The target was a DUF4440 domain-containing protein.

Target sequence: MELSDHLLMLERQLQQAEVRADRQALEALLADDFLEFGVSGGRWDKAQVLASLPQQVFIERRISEFAVQCLGADLAQVTYLCHNAAAPGRAASSAWRSSLWRCQEGRWQMLFHQGTPRPSA

Starting minibinder sequence: MEKILKKLPNLSEAEGRALKEAMQRAVERREERRGLPLNQADIAEIVRRVAARRGIKLSPEQAGHLERYLQLDII

Predicted starting complex, target first:
């Protein structure tokens, strides 16, 4: 499996309702030094994501314009456009997303994520 | 029963659902007006305001559960 296909699979896993509700799955996918700057300006570490993400209302997400840039043998930058479906209390929306993934002992984990919201039309 | 409603044991299922839906509508209206997602301070203000208008006292823990439910800032 090529690296870009693998990282797309992992990004999609983080978007699945069952993974987002599963602490062990999240622990496996997020590096211990994980950091996120969220679309609304929050700063989140791994412990905060594990405590909060399972409680978040689920929104169906789709990825387009997926790209991977290898920054080193064990480090990759991922970028994509994330499309959030409409849900109760939320209009459909989109945001540019970037992530850094690090491989250690054959396992890829996300160490950084950032969302930049796109204004609605 | 939705997971968030289990965090509000002092409310009936009907009261909890009504509160949650009122908060969801308030979030949607403000996001539509601003054209951008709400930050944690905006979400916290909505939780406090909507509960107060309905005469519902929330513990800090319960308010936190509702804030996490409504917040879409993470991944």
């Amino acid at each position: 499996m090529e690296l870009s296909d693998h990282l797309l699979m992992l990004e999609r896993q983080l978007q699945q309702a069952e993974v987002r509700a599963d602490r062990q799955a999240l622990e496996a996918l997020l590096a211990d030094d994980f950091l996120e700057f969220g679309v609304s300006g929050g700063r989140w570490d791994k412990a905060q994501v594990l405590a909060s993400l399972p409680q978040q209302v689920f929104i169906e997400r789709r990825i387009s314009e997926f790209a991977v840039q290898c920054l080193g043998a064990d480090l990759a930058q991922v970028t994509y456009l994330c499309h959030n479906a409409a849900a109760p209390g939320r209009a459909a929306s989109s945001a540019w997303r970037s992530s850094l993934w690090r491989c250690q002992e054959g396992r890829w984990q996300m160490l950084f994520h950032q969302g930049t919201p796109r204004p609605s039309a | 029963m939705e997971k968030i409603l289990k965090k509000l044991p002092n409310l009936s299922e009907a009261e909890g659902r009504a509160l949650k839906e009122a908060m969801q509508r308030a979030v949607e209206r403000r996001e539509e007006r601003r054209g951008l997602p709400l930050n944690q301070a905006d979400i916290a203000e909505i939780v406090r305001r909507v509960a107060a208008r309905r005469g519902i006292k929330l513990s800090p823990e319960q308010a936190g559960h509702l804030e996490r439910y409504l917040q879409l800032d993470i991944i």

All structures and binding outcomes described here were computed, and none was measured.

In the first trial, the E28H/G35H variant was predicted to bind about as well as the starting design, which remained the current lead. In helix 2 of the binder, E28 had rested against target G89, and histidine extended this contact to R90 and A91. Binder loop position 35 stayed at the fringe, near target S120. Elsewhere, the backbone of binder I74 gained a hydrogen bond to target Q56, while that of L70 lost one to target R90, so gains and losses may have cancelled.

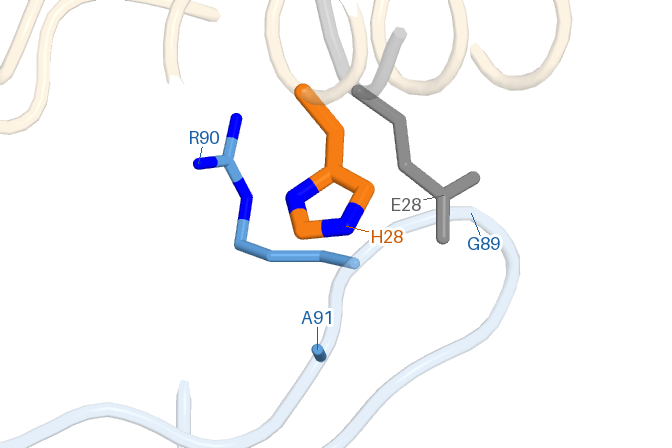
E28H beside target G89, R90 and A91, with the old side chain in gray, the new one in orange and target residues in blue. Only one of the repeated predictions is pictured each time, with dashes for its possible hydrogen bonds; the discussion ignores those that don't recur across predictions.

The E28M/D73T variant was modelled to bind less tightly than the current lead. D73, in the binder's C-terminal loop, had lain against target G38, S40 and W44, hydrogen bonding to W44 and to the backbone of V39, S40 and G42. The variant docked differently, with T73 against target G115 and P117, and M28 displaced from target G89 to the edge of S40. Loss of the carboxylate was a plausible cause, although the two changes were not separated.

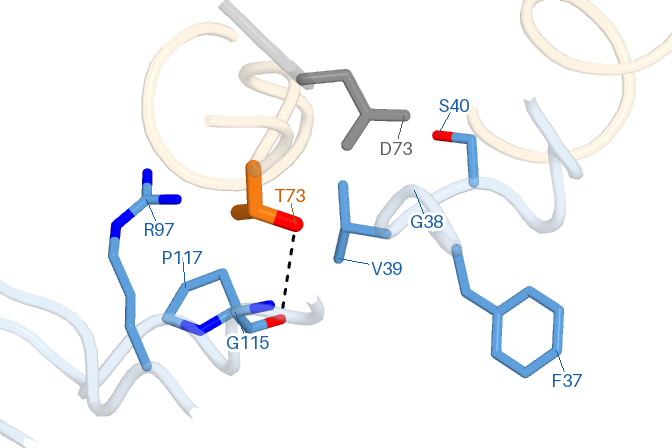
D73T with target G38, V39, S40, G115 and P117.

H65Y was predicted to be neutral for binding and was not retained. In helix 4 of the binder, histidine had hydrogen bonded to target Q55, which tyrosine only grazed. That bond appeared dispensable, or else was offset by small packing shifts elsewhere.

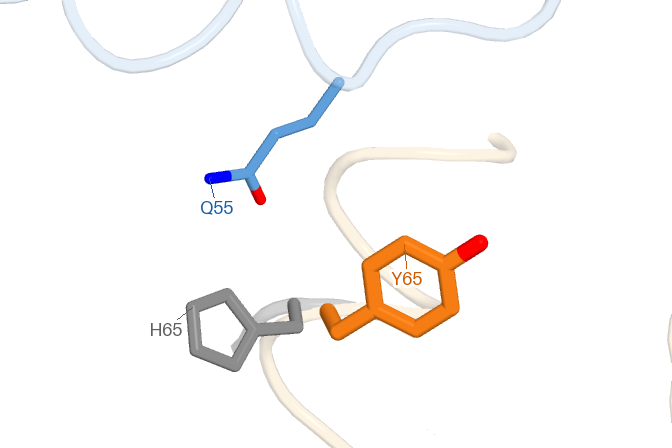
H65Y with target Q55.

Introducing L72S/I74H into the current lead greatly loosened its predicted grip. In the binder's C-terminal loop, L72 had contacted target Q56, I59 and R90, while I74 had occupied a hydrophobic patch formed by target W44, V49 and L53. The variant could not be placed reliably, so its contacts were unknown. Polar side chains probably suited these surfaces poorly, but neither change could be blamed individually.

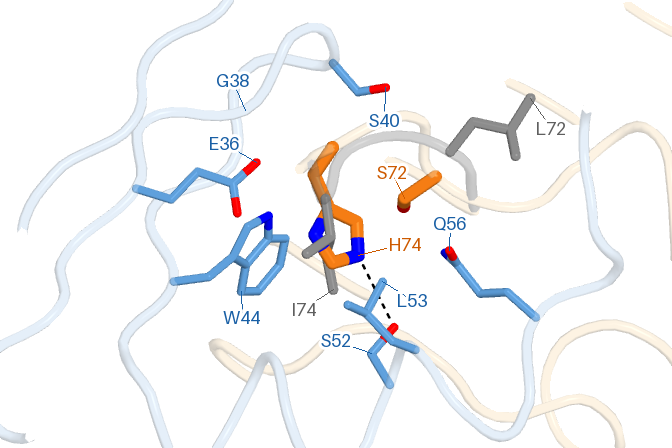
L72S/I74H with target W44, S52, L53 and Q56.

Set against the current lead, the N39L variant was a weaker binder in the prediction. Binder loop residue N39 had packed against target S40, whereas leucine hardly reached it. The neighbouring binder residues P37 and Q40 also lost their contacts with target V39 and W44, respectively. Despite new contacts at the binder's C-terminus, this suggested that the loop sat better with the small polar amide.

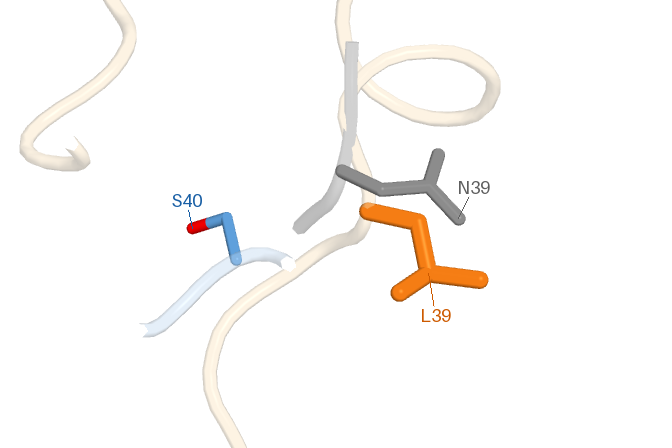
N39L with target S40.

R68V was a large loss for predicted binding. From helix 4, the binder's arginine had lain along target S52 and Q55 and hydrogen bonded to the latter; with valine, no dependable binding arrangement emerged. Valine branches close to the backbone and is poorly suited to helices, so the cause may have been its shape rather than the missing arginine contacts.

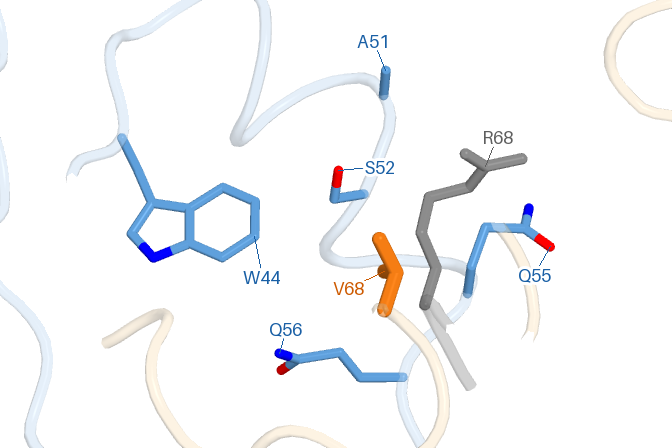
R68V with target S52, Q55 and Q56.

Placing D73H in the current lead sharply weakened its modelled hold and left the position of the binder uncertain. Aspartate offers a compact, charged acceptor for backbone NH groups such as those of target V39, S40 and G42. A bulkier, largely neutral imidazole presumably could not reproduce that arrangement.

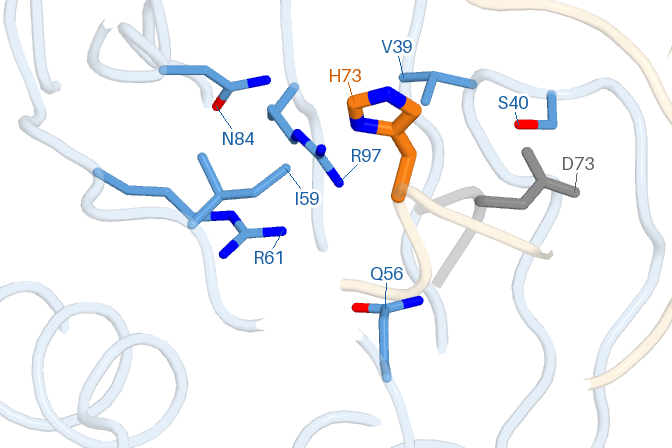
D73H with target V39, S40, Q56 and R97.

The I75L variant was predicted to be a stronger binder than the current lead, and replaced it. The binder's terminal residue kept its backbone hydrogen bonds to target R20, E36 and R61 and its packing against H113, while exchanging contact with target F34 for E36 and M110. Adjacent binder I74 gained backbone bonds to target R20 and Q56 and contact with S52, although binder Q71 lost its bond to Q56. Moving the side-chain branch outward may have let the tail settle more closely.

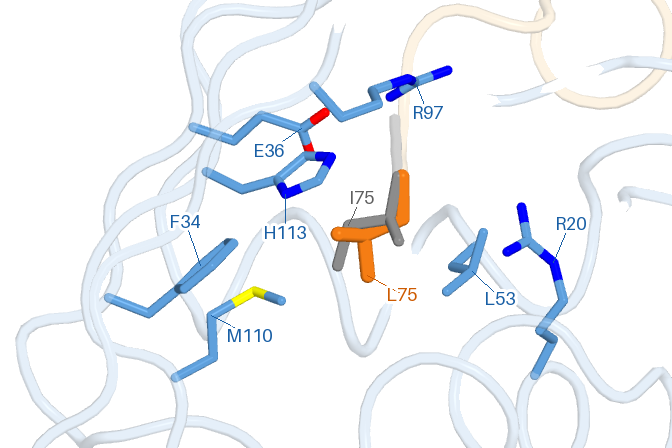
I75L with target R20, F34, E36, M110 and H113.

The P37I/L38V variant was computed to bind far less tightly than the current lead. Binder loop residue P37 had touched target V39, S40 and P117; isoleucine touched V39 and S93. V38 preserved the backbone bond to target S40, but binder D73 lost a hydrogen bond to that residue. The rigidity of proline may have organized this region, though the valine could also have contributed.

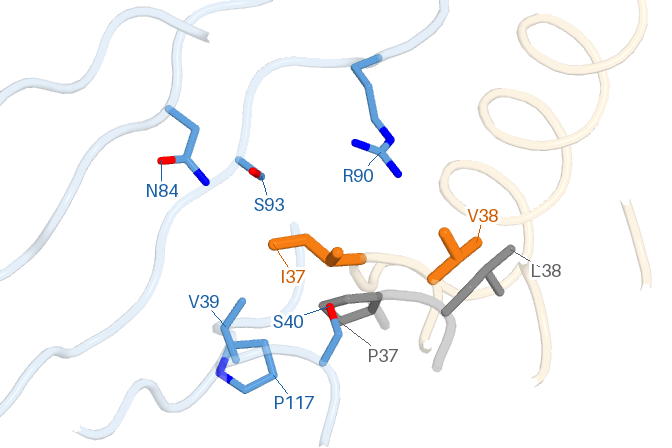
P37I/L38V with target V39, S40, S93 and P117.

E28G/Q71N was a large gain for predicted binding, and both changes were carried forward. Glycine in helix 2 only brushed target G89, where glutamate had packed, while binder Q24 gained packing and a hydrogen bond with target R90, and binder E32 reached target A91. In the C-terminal loop, position 71 gave up packing against target W44 and formed a backbone hydrogen bond to target Q56. The smaller side chains may have allowed a closer fit, but their separate contributions were unresolved.

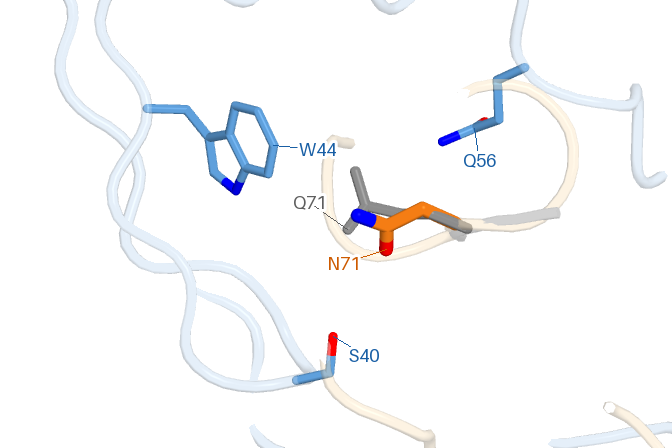
Q71N with target S40, W44 and Q56.

Grafting G35L/D73Y onto the current lead severely loosened its predicted grip, and no trustworthy complex was obtained. Binder G35 had made a backbone-to-backbone hydrogen bond with target S120, and D73 had bonded to the target segment from V39 to W44. Tyrosine probably fitted that site no better than histidine had, while leucine may have restricted the loop at position 35.

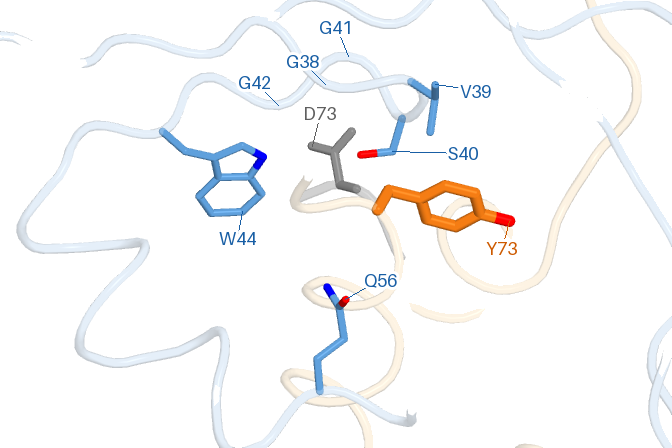
D73Y with target V39, S40, G42 and W44.

Compared with the current lead, the E31L/E32D variant was a much weaker binder in the model. In helix 2, E31 had formed a salt bridge with target R90, whereas leucine found no stable partner, and the shorter D32 scarcely reached target A91. Binder Q24 also lost its hydrogen bond to R90, and V27 its packing there, suggesting that E31 helped position the target's arginine for its neighbours.

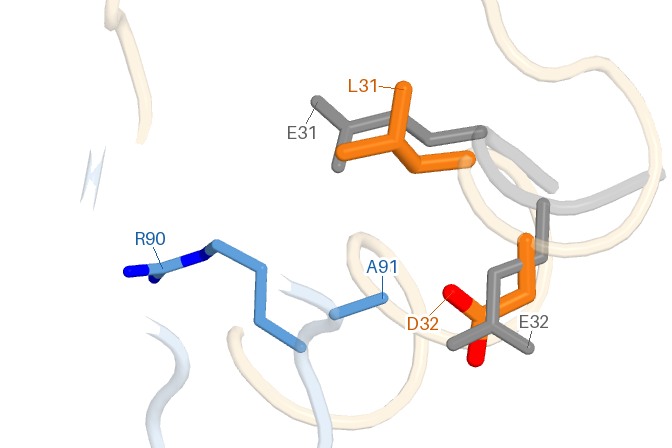
E31L/E32D with target R90 and A91.

The K20V/Q24M variant was predicted to bind more tightly and became the current lead. Both positions lay in helix 2, and position 20 made no persistent target contact before or after. M24 kept the packing against target R90 but gave up the hydrogen bond. Methionine may suit the aliphatic stem of arginine, but the contacts did not explain the gain or show which change produced it.

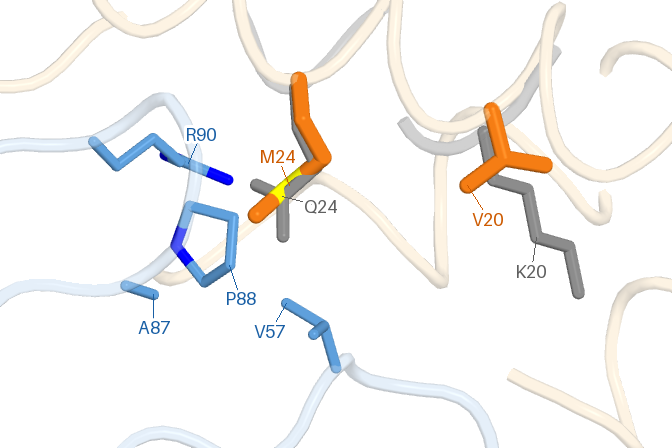
K20V/Q24M with target V57, A87, P88 and R90.

L70S/L75P was a major loss for computed binding. S70, at the end of helix 4, retained the backbone bond to target R90. P75 kept its bonds to target R20 and R61 but lost that to E36, and exchanged packing against target L53 for R97. Proline lacks a backbone NH, which could account for the missing bond, although removing the leucine at position 70 may also have destabilized the binder.

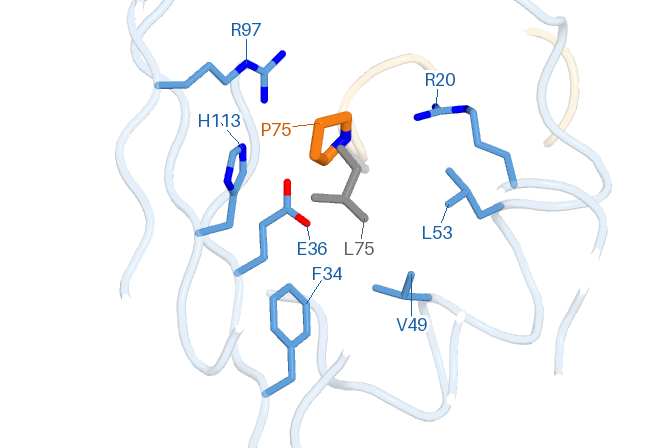
L75P with target R20, E36, L53, R97 and H113.

Adding E31D/R68Y to the current lead greatly weakened its modelled hold. Binder D31 still formed a salt bridge with target R90, and Y68 still lay against target S52 and Q55, though without the hydrogen bond. Further away, binder L70 and D73 lost bonds to target R90 and S40, respectively. The shorter acid, the bulky ring or both may have shifted the binder slightly out of register.

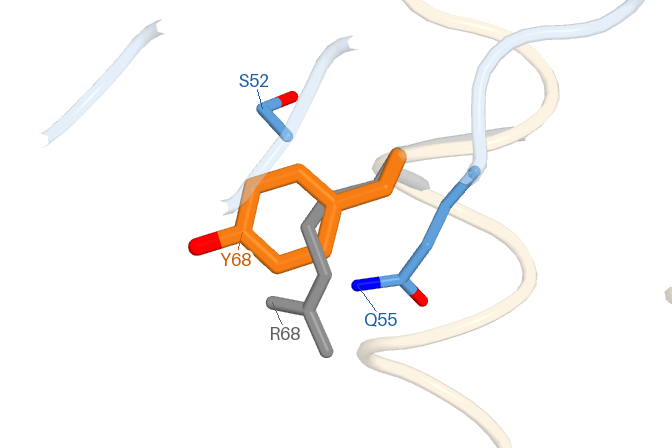
R68Y with target S52 and Q55.

The P37V/Y69H variant was expected to be a weaker binder than the current lead. In helix 4, H69 preserved the tyrosine's packing and backbone pairing with target V57 and added a bond to the backbone of target Q55. Binder V37, however, retained only target V39, losing S40 and P117. The resemblance to the isoleucine variant pointed towards the missing proline, without isolating it.

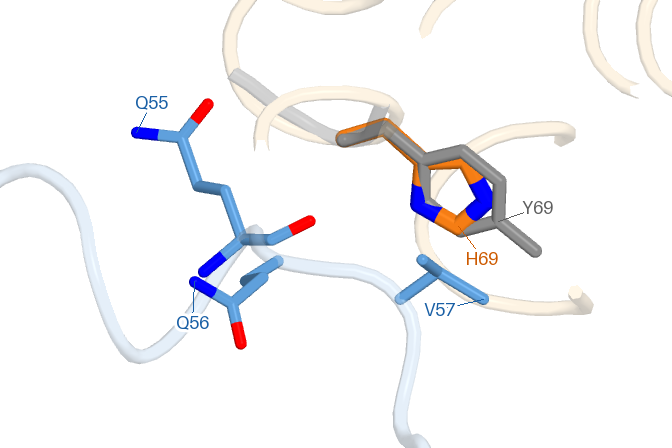
Y69H with target Q55, Q56 and V57.

The R68A variant was predicted to bind about as tightly as the current lead, which was kept. Alanine still touched target Q55 but lost the hydrogen bond and the contact with target S52, so these were evidently dispensable in this background. Because alanine favors helices, the result supported the inference that valine had been penalized for its shape.

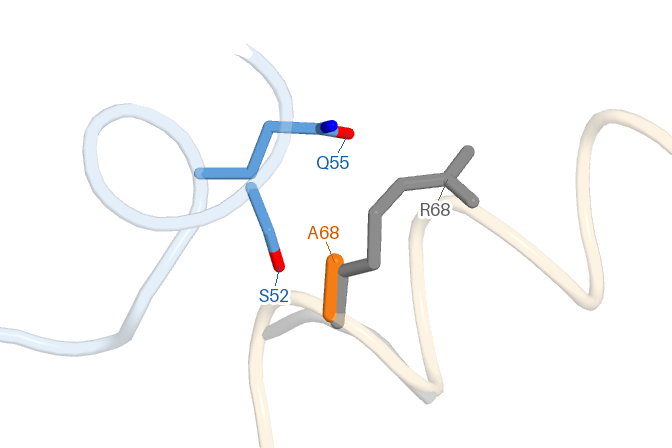
R68A with target S52 and Q55.

D73V was a large loss for predicted binding. Valine made only glancing contact with target W44 and Q56 and none of the aspartate's hydrogen bonds. Binder L38 also lost its backbone bond to target S40, and L75 its packing against target E36. Since both histidine and valine were costly as single changes, the carboxylate appeared to anchor this part of the interface.

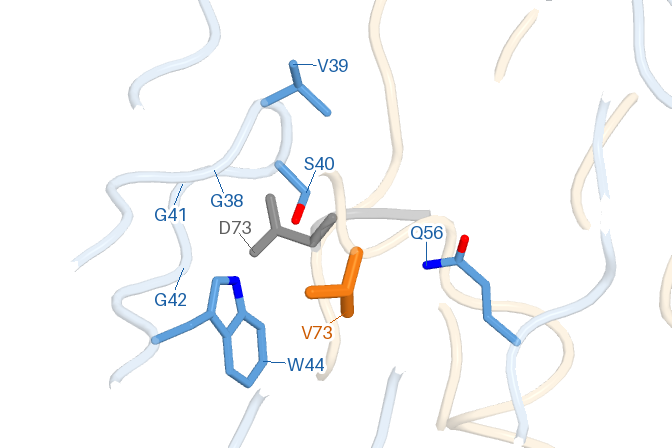
D73V with target V39, S40, G42, W44 and Q56.

Introducing M24E/L72E into the current lead greatly loosened its computed grip. Binder E24 only skimmed target P88, G89 and R90, losing the methionine's packing. E72 kept contact with target I59 and R90 but not Q56, and formed a salt bridge with R90 as binder E31 lost its own. Binder N71 also lost its bond to target Q56. The acids may have competed for one arginine, with an added cost for placing charge beside target I59.

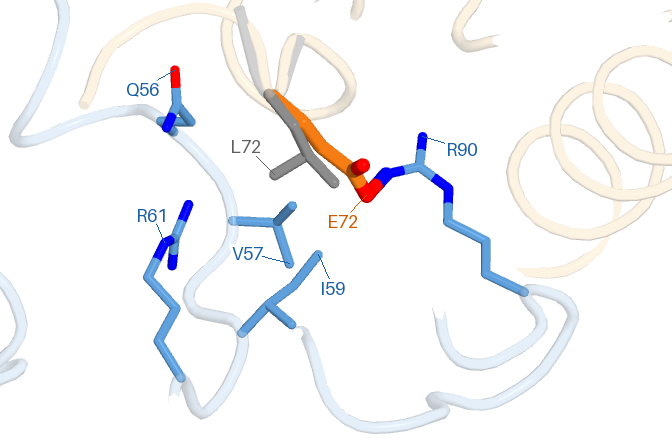
L72E with target Q56, I59, R61 and R90.

The best design of the series therefore carried K20V/Q24M/E28G/Q71N/I75L. It was predicted to bind far better than the starting design, and its interface was modelled with confidence.

Final sequence: MEKILKKLPNLSEAEGRALVEAMMRAVGRREERRGLPLNQADIAEIVRRVAARRGIKLSPEQAGHLERYLNLDIL

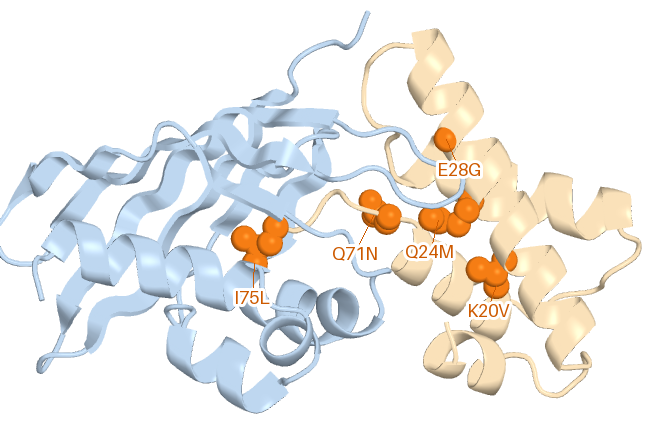
The final complex, with the target in pale blue, the binder in pale orange and side chains that differ from the start as orange spheres.

Taken together, the predictions favored an interface carried by the binder's C-terminal loop. The clearest preference was for aspartate at position 73, facing the backbone of target V39, S40 and G42 and the side chain of W44; every variant with threonine, histidine, tyrosine or valine there fared worse. Around it, the favored side chains were aliphatic: L72 against target I59, I74 against target W44, V49 and L53, and leucine in preference to isoleucine at position 75, with its backbone free to bond to target R20, E36 and R61. Variants with polar residues at 72 and 74 or proline at 75 fared poorly, although all involved paired changes.

Around target R90, the predictions favored binder M24 and V27 for packing and E31 for the salt bridge, and disfavored the variant that crowded further acids there. G28 with N71, and V20 with M24, were supported only as pairs. Beside target V39 and S40, the preferred binder loop kept P37, L38 and the polar N39. Binder positions 65 and 68 could each give up a hydrogen bond to target Q55 at little predicted cost, but position 68 was best kept as a helix-compatible arginine or alanine, avoiding valine and possibly tyrosine.